The target is a phage integrase family protein from Bacillota, possibly a single domain of it. Its binding site is mostly helical, with a hydrophobic patch bordered by lysines and arginines.

Target sequence: MRLENTSRGDDVVALVQPIKDRQKIAELKMELLKRNYKYYILCIIGLNTGLRIGDIIPLKVEDVRNKSHITLREEKTNKIKVFPINPQLRSELDKYTSGMENHEYLFPSRQRNRDGVRSHITRVQAYRYIKNVAEELGIENFGIHSFRKSFGYFYYQETKDIVKLMQIFNHSSQNVTRRYIGLTQEEIDESLENFFL

The starting design is an 83-residue minibinder: MTLKEKMEKIREVMKSGKYNSEKALAALFSLFMDALDSFFELLAKAGEEGSISEEDEQLIKDFKKFVQEFDKVVDKGREKLNQ

In silico complex, binder last:
Amino acid sequence: MRLENTSRGDDVVALVQPIKDRQKIAELKMELLKRNYKYYILCIIGLNTGLRIGDIIPLKVEDVRNKSHITLREEKTNKIKVFPINPQLRSELDKYTSGMENHEYLFPSRQRNRDGVRSHITRVQAYRYIKNVAEELGIENFGIHSFRKSFGYFYYQETKDIVKLMQIFNHSSQNVTRRYIGLTQEEIDESLENFFL
Amino acid sequence: MTLKEKMEKIREVMKSGKYNSEKALAALFSLFMDALDSFFELLAKAGEEGSISEEDEQLIKDFKKFVQEFDKVVDKGREKLNQ
Repeated sequence: MRLENTSRGDDVVALVQPIKDRQKIAELKMELLKRNYKYYILCIIGLNTGLRIGDIIPLKVEDVRNKSHITLREEKTNKIKVFPINPQLRSELDKYTSGMENHEYLFPSRQRNRDGVRSHITRVQAYRYIKNVAEELGIENFGIHSFRKSFGYFYYQETKDIVKLMQIFNHSSQNVTRRYIGLTQEEIDESLENFFL
Repeated sequence: MTLKEKMEKIREVMKSGKYNSEKALAALFSLFMDALDSFFELLAKAGEEGSISEEDEQLIKDFKKFVQEFDKVVDKGREKLNQ
């Protein structure tokens, strides 16, 4: 199957793509902050960790409060993922969570589940909200992996290090993967210290 | 697409030279990041099972070489965009 349907090589595929320029990222962040602080925070977590929306929305305040890393069990693969919270993200999360309780979801829904307990927003709701804002700003081909792809694209642009990009994309603490790639958590944390989208 | 098929597609794009714009380079990176996810899925499966088929082991070796090829092409493409 052909992956492109243009003649000039500008569009390789109608696939999910990174947000290609920092100005569009800044516009998206600013518009989300203006419209809904909750979705702004979801967006900056996605852009600065590459986590999927589905893995971000079930996070609780206690998962980020006073933590140097986000540790979660990825739903699709059932693997433990560990990702650093750099100083700028730390600052944003501290501000957002300052009035919240440890047991609360970062992204609470108005709806309650069958037990009358407030849950987190749904994957569909979060994705659609952010996608609509992105499309209004002219961000093309926004999809469920756009955060991860934007993170990787700009990380490589800043570091020029494909090996570090591979290592950051690994996310996993499994020993077999580390044998093939060869970085420690400290090296990953250091490479992201001053990175912020 | 399989990891091998993704790598073949990316090699076709790299050979064509159609990565001379920011949009085209971003699209090429998108394909690479999809391939990279498939590679880590393969490694994770091997870790869970404790063994790797001979075919998959060869694919892992080829992927490492493929990454070096990709890196050189992207460096070249970035230089042209900055000129």

The binder meets the site with its second and third helices. Every structure and binding outcome here comes from computation, and nothing has been measured.

## Candidate 1: G47L and D71Y

With G47L and D71Y, predicted affinity falls sharply from the start. The binder's Gly47 originally grazes target Val176, while its Asp71 hydrogen-bonds to target Tyr156. The mutant cannot be placed reliably, so crowding by either larger side chain is only a possibility.

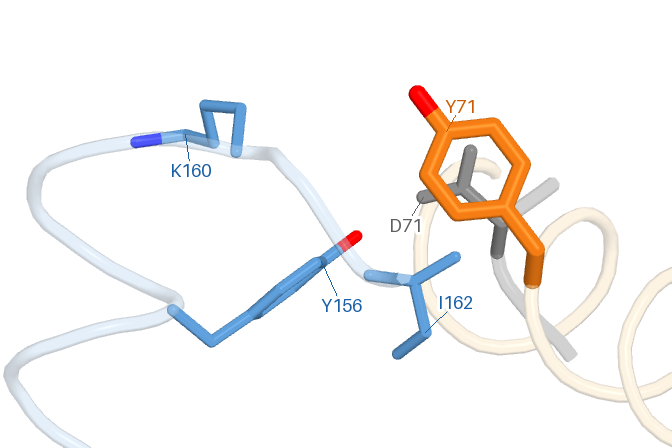
D71Y near target Tyr156, Lys160 and Ile162, with the old side chain gray, the new one orange and target residues blue. The close-ups each come from a single predicted structure, whose polar contacts are dashed; the discussion ignores those that don't recur across predictions.

## Candidate 2: A27T and L36G

A27T with L36G is predicted to bind more weakly. Binder position 27 trades contact with target Val12 for Leu15 and a hydrogen bond to Gln17. Glycine at 36 gives up leucine's packing against target Met166 and Phe169, and the binder shifts. That missing hydrophobic bulk is a plausible cause, though neither mutation is tested alone.

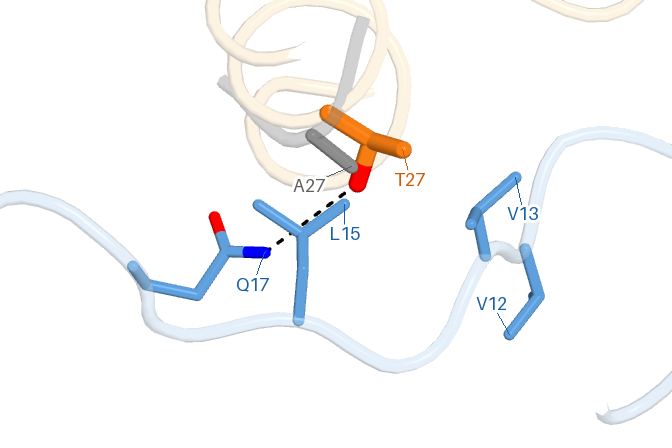
A27T beside target Val12, Leu15 and Gln17.

## Candidate 3: S21N

S21N leaves predicted affinity about the same. Neither serine nor asparagine in this binder loop keeps a lasting contact with the target, and the mutation is not kept.

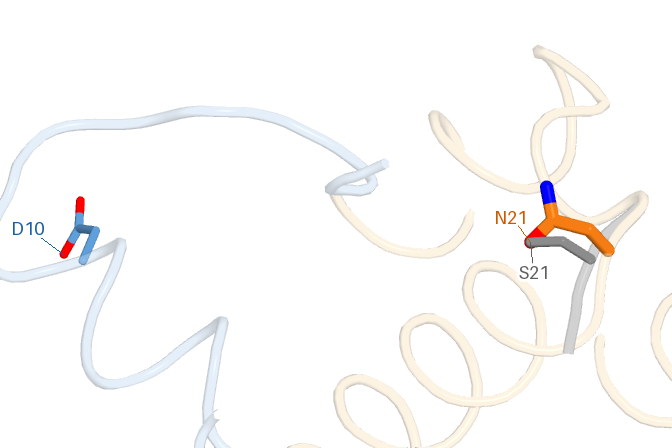
S21N with target Asp10.

## Candidate 4: K9I and M33W

Combining K9I and M33W brings a large predicted loss. The binder's Lys9, in helix 1, lies off the interface, whereas its Met33 nestles among target Lys149, Gly152 and Phe169. Rigid tryptophan may not fit where flexible methionine does, but there is no dependable model of this complex to check.

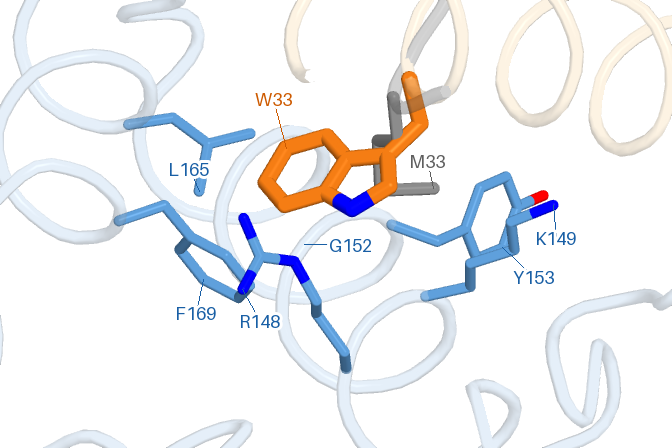
M33W among target Lys149, Gly152 and Phe169.

## Candidate 5: L31Y

L31Y is expected to bind about as well as the start. Leucine here in helix 2 only brushes target Leu15; tyrosine rests against both Leu15 and Met1. Meanwhile binder Phe40 loses target Thr177, perhaps offsetting the added contact.

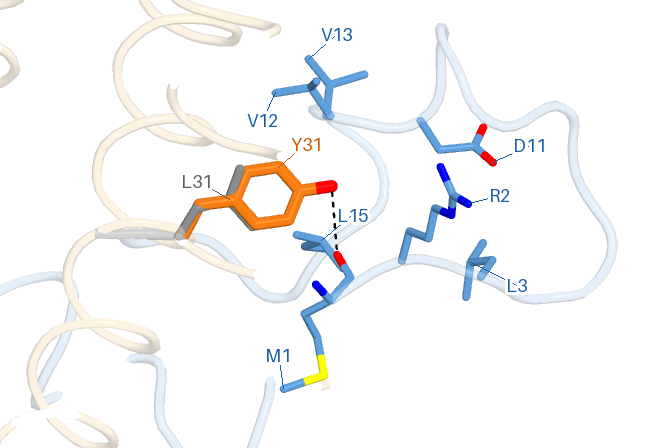
L31Y near target Met1 and Leu15.

## Candidate 6: A27N and F32Y

Predicted affinity falls with A27N and F32Y. Binder Asn27 hydrogen-bonds to target Gln17 instead of touching Val12, while binder Tyr32 keeps phenylalanine's contact with target Ile162. Both mutations add polarity near hydrophobic surface, which may be costly if the new groups must shed water.

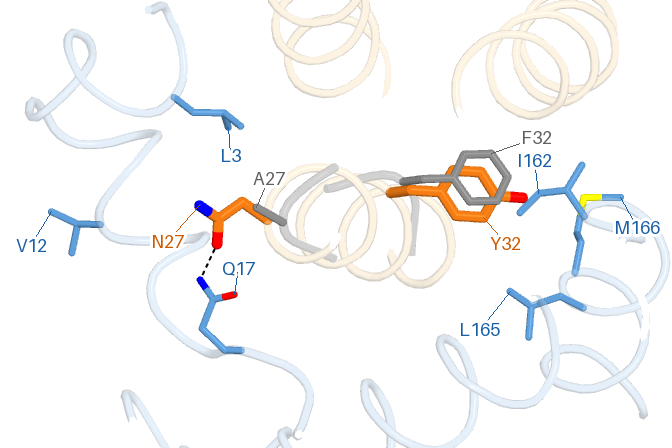
A27N and F32Y with target Val12, Gln17 and Ile162.

## Candidate 7: F70N and D75G

F70N plus D75G is expected to be a much weaker binder. In the starting helix 3, Phe70 leans on target Ile162 and Asp75 hydrogen-bonds to target Tyr156. No trustworthy placement emerges for the mutant. Losing either contact could matter, and glycine may also loosen the helix.

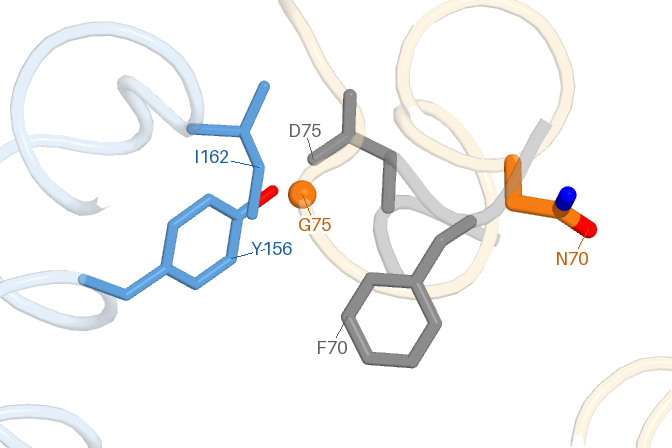
F70N and D75G laid onto the earlier design's pose, beside target Tyr156 and Ile162.

## Candidate 8: S30H

S30H alone gives a predicted loss. Binder Ser30 hydrogen-bonds to target Lys149 and the backbone of Val16. Histidine still touches both but loses the backbone bond, suggesting that a small hydroxyl fits this spot better than a ring.

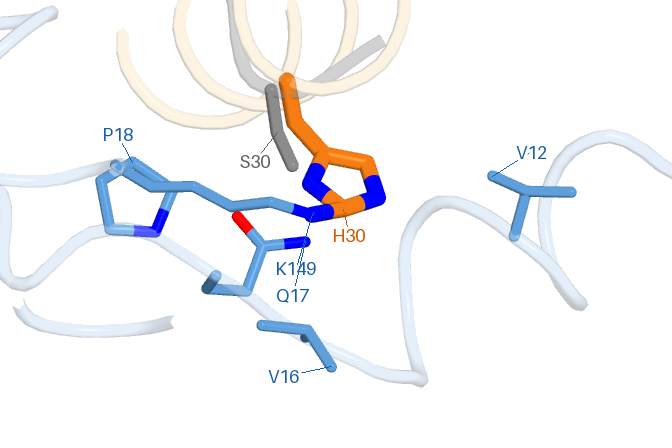
S30H near target Val16 and Lys149.

## Candidate 9: L36K and D71F

The design carrying L36K and D71F is predicted to bind more weakly. Binder Lys36 still reaches target Met166 and Phe169, but brings positive charge close to target Arg148. Binder Phe71 touches target Tyr156 without aspartate's hydrogen bond, and the binder shifts. Either change could be responsible, and the start remains the best design so far.

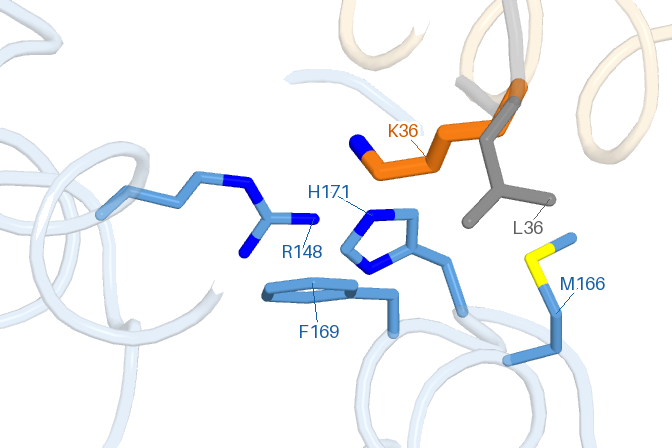
L36K among target Arg148, Met166 and Phe169.

## Candidate 10: K23D and V67A

With K23D and V67A, predicted affinity rises sharply. Binder Lys23 pairs with target Glu140 but also lies against the like-charged Lys20; aspartate forms a salt bridge with that lysine instead. In helix 3, alanine at 67 draws back from target Ile162 and Met166, while binder Phe63 gains contact with Met166.

Better charge matching is an appealing explanation, but the smaller alanine may also help the helices settle. Both mutations carry forward into the new best design so far.

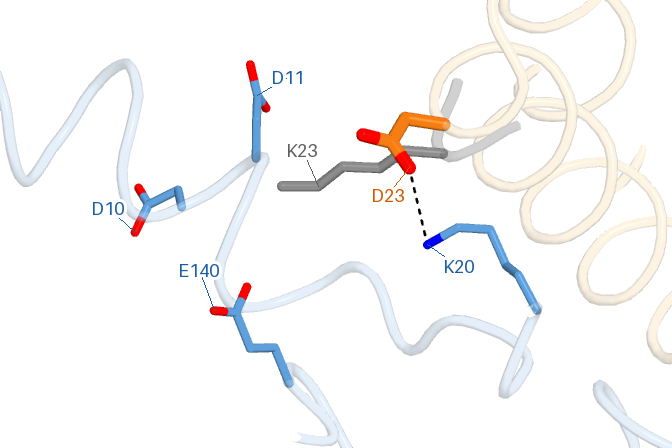
K23D with target Lys20 and Glu140.

## Candidate 11: F40L

Adding F40L yields a predicted gain, and it is kept. Leucine retains phenylalanine's contacts with target Phe169 and Asn170 but releases Met166. Binder Met33 now reaches target Arg148, and binder Ala44 reaches target Thr77. The smaller side chain may seat helix 2 better, even though salt bridges to target Lys76 and Lys79 disappear.

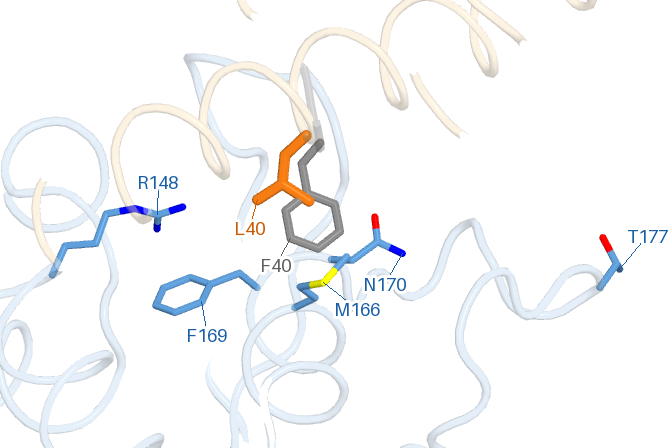
F40L beside target Met166, Phe169 and Asn170.

## Candidate 12: G47D

G47D makes little difference to predicted affinity relative to the best design so far. Binder Gly47 has no consistent partner here, whereas aspartate forms a salt bridge with target Lys79 and hydrogen bonds to Val176 and Thr177. These contacts do not explain the flat outcome, and glycine stays.

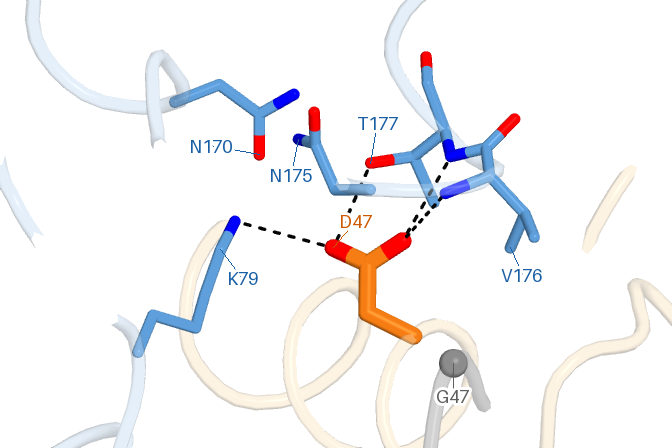
G47D near target Lys79, Val176 and Thr177.

## Candidate 13: A44Q

A44Q is expected to be a weaker binder. Alanine in helix 2 sits against target Thr77 and Lys79, and glutamine keeps only Lys79. Contacts with target Arg148 and Lys76 also drop away along the helix, suggesting that the longer side chain disturbs a close fit.

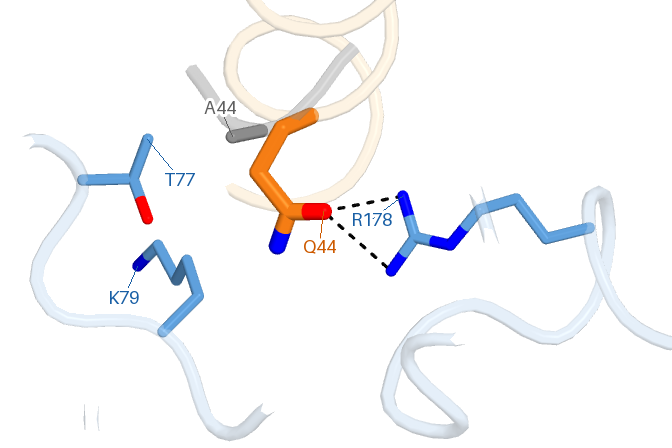
A44Q beside target Thr77 and Lys79.

## Candidate 14: F63I

Predicted affinity holds roughly steady with F63I, which is not carried forward. Isoleucine touches target Met166 as phenylalanine does, so this helix 3 position appears to accept either hydrophobic shape.

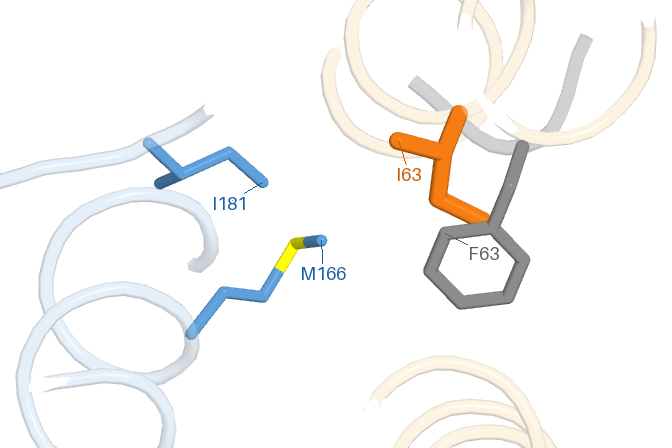
F63I with target Met166 and Ile181.

## Candidate 15: F29E and E41Q

Together, F29E and E41Q produce a large predicted loss. Binder Phe29 lies among target Gly152, Tyr153, Tyr156 and Leu165, but glutamate holds none of them. The binder adopts a different pose, with its residue 41 moving from target Lys76 to Lys149. Replacing a well-packed ring with a charge is the likelier cause, although E41Q may contribute.

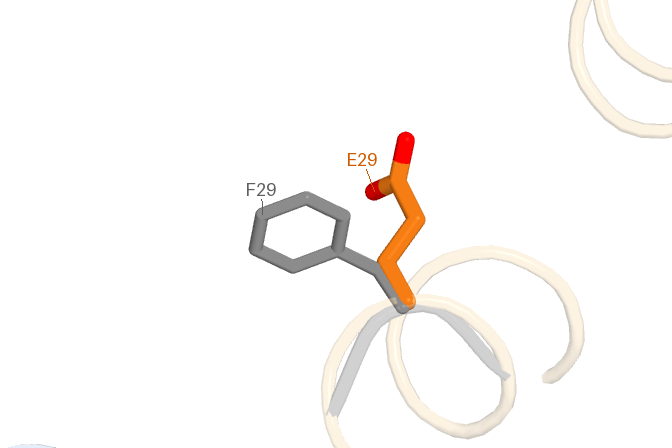
F29E, with the old binder laid onto the new pose and no target residue near enough to draw.

## Candidate 16: K64F and D71S

K64F with D71S is predicted to bind more tightly, and both are kept. Binder Lys64 only skims target Tyr180, whereas phenylalanine finds a hydrophobic partner in target Val163. Binder Ser71 lies against target Tyr156 and Ile162, with the hydrogen bond to Tyr156 now coming from its backbone. Added packing, a smaller residue at 71, or both may account for the gain.

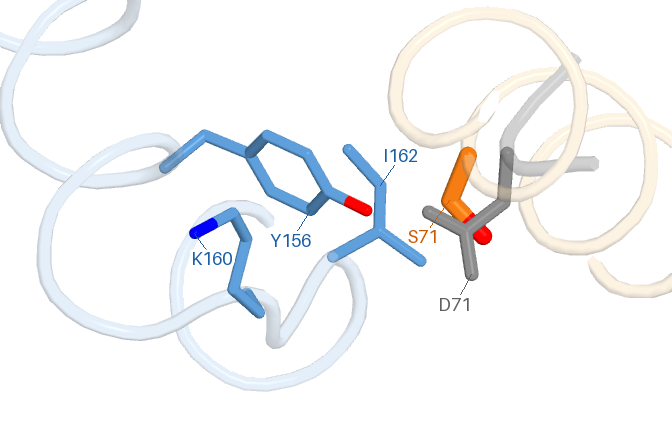
D71S near target Tyr156, Lys160 and Ile162.

## The final design and what the target wants

Candidate 16 is the best overall. It carries K23D, F40L, K64F, V67A and D71S, has a confidently modelled interface, and is predicted to bind far more tightly than the start.

Final sequence: MTLKEKMEKIREVMKSGKYNSEDALAALFSLFMDALDSFLELLAKAGEEGSISEEDEQLIKDFFKFAQEFSKVVDKGREKLNQ

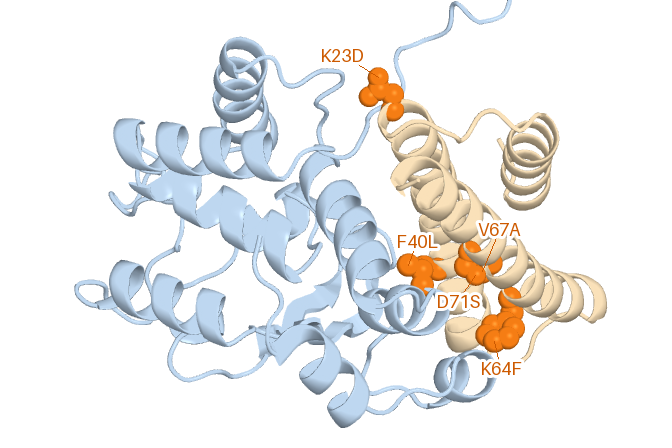
The final complex, with the target pale blue, the binder pale orange and side chains that differ from the start as orange spheres.

The predictions favor a hydrophobic stripe on binder helix 2, where Phe29, Met33, Leu36 and Leu40 cover the target from Tyr153 to Phe169. Acidic residues flank it: binder Asp23, Asp34 and Asp37 pair with target Lys20, Lys149 and Arg148, respectively. Single mutations support compact side chains along this helix, with serine preferred to histidine at 30, leucine to phenylalanine at 40, and alanine to glutamine at 44.

On helix 3, the favored design presents hydrophobic residues at 63, 64 and 70, plus a small alanine at 67, to target Ile162, Val163 and Met166. Its Ser71 and Asp75 hydrogen-bond to target Tyr156.

Paired mutations warn, less conclusively, against charge at binder positions 29 and 36, large rings at 33 and 71, polar replacements at 27, and stripping the contacts at 36, 70 and 75. Extra contacts at the rim, as at 31 and 47, do not by themselves raise predicted affinity.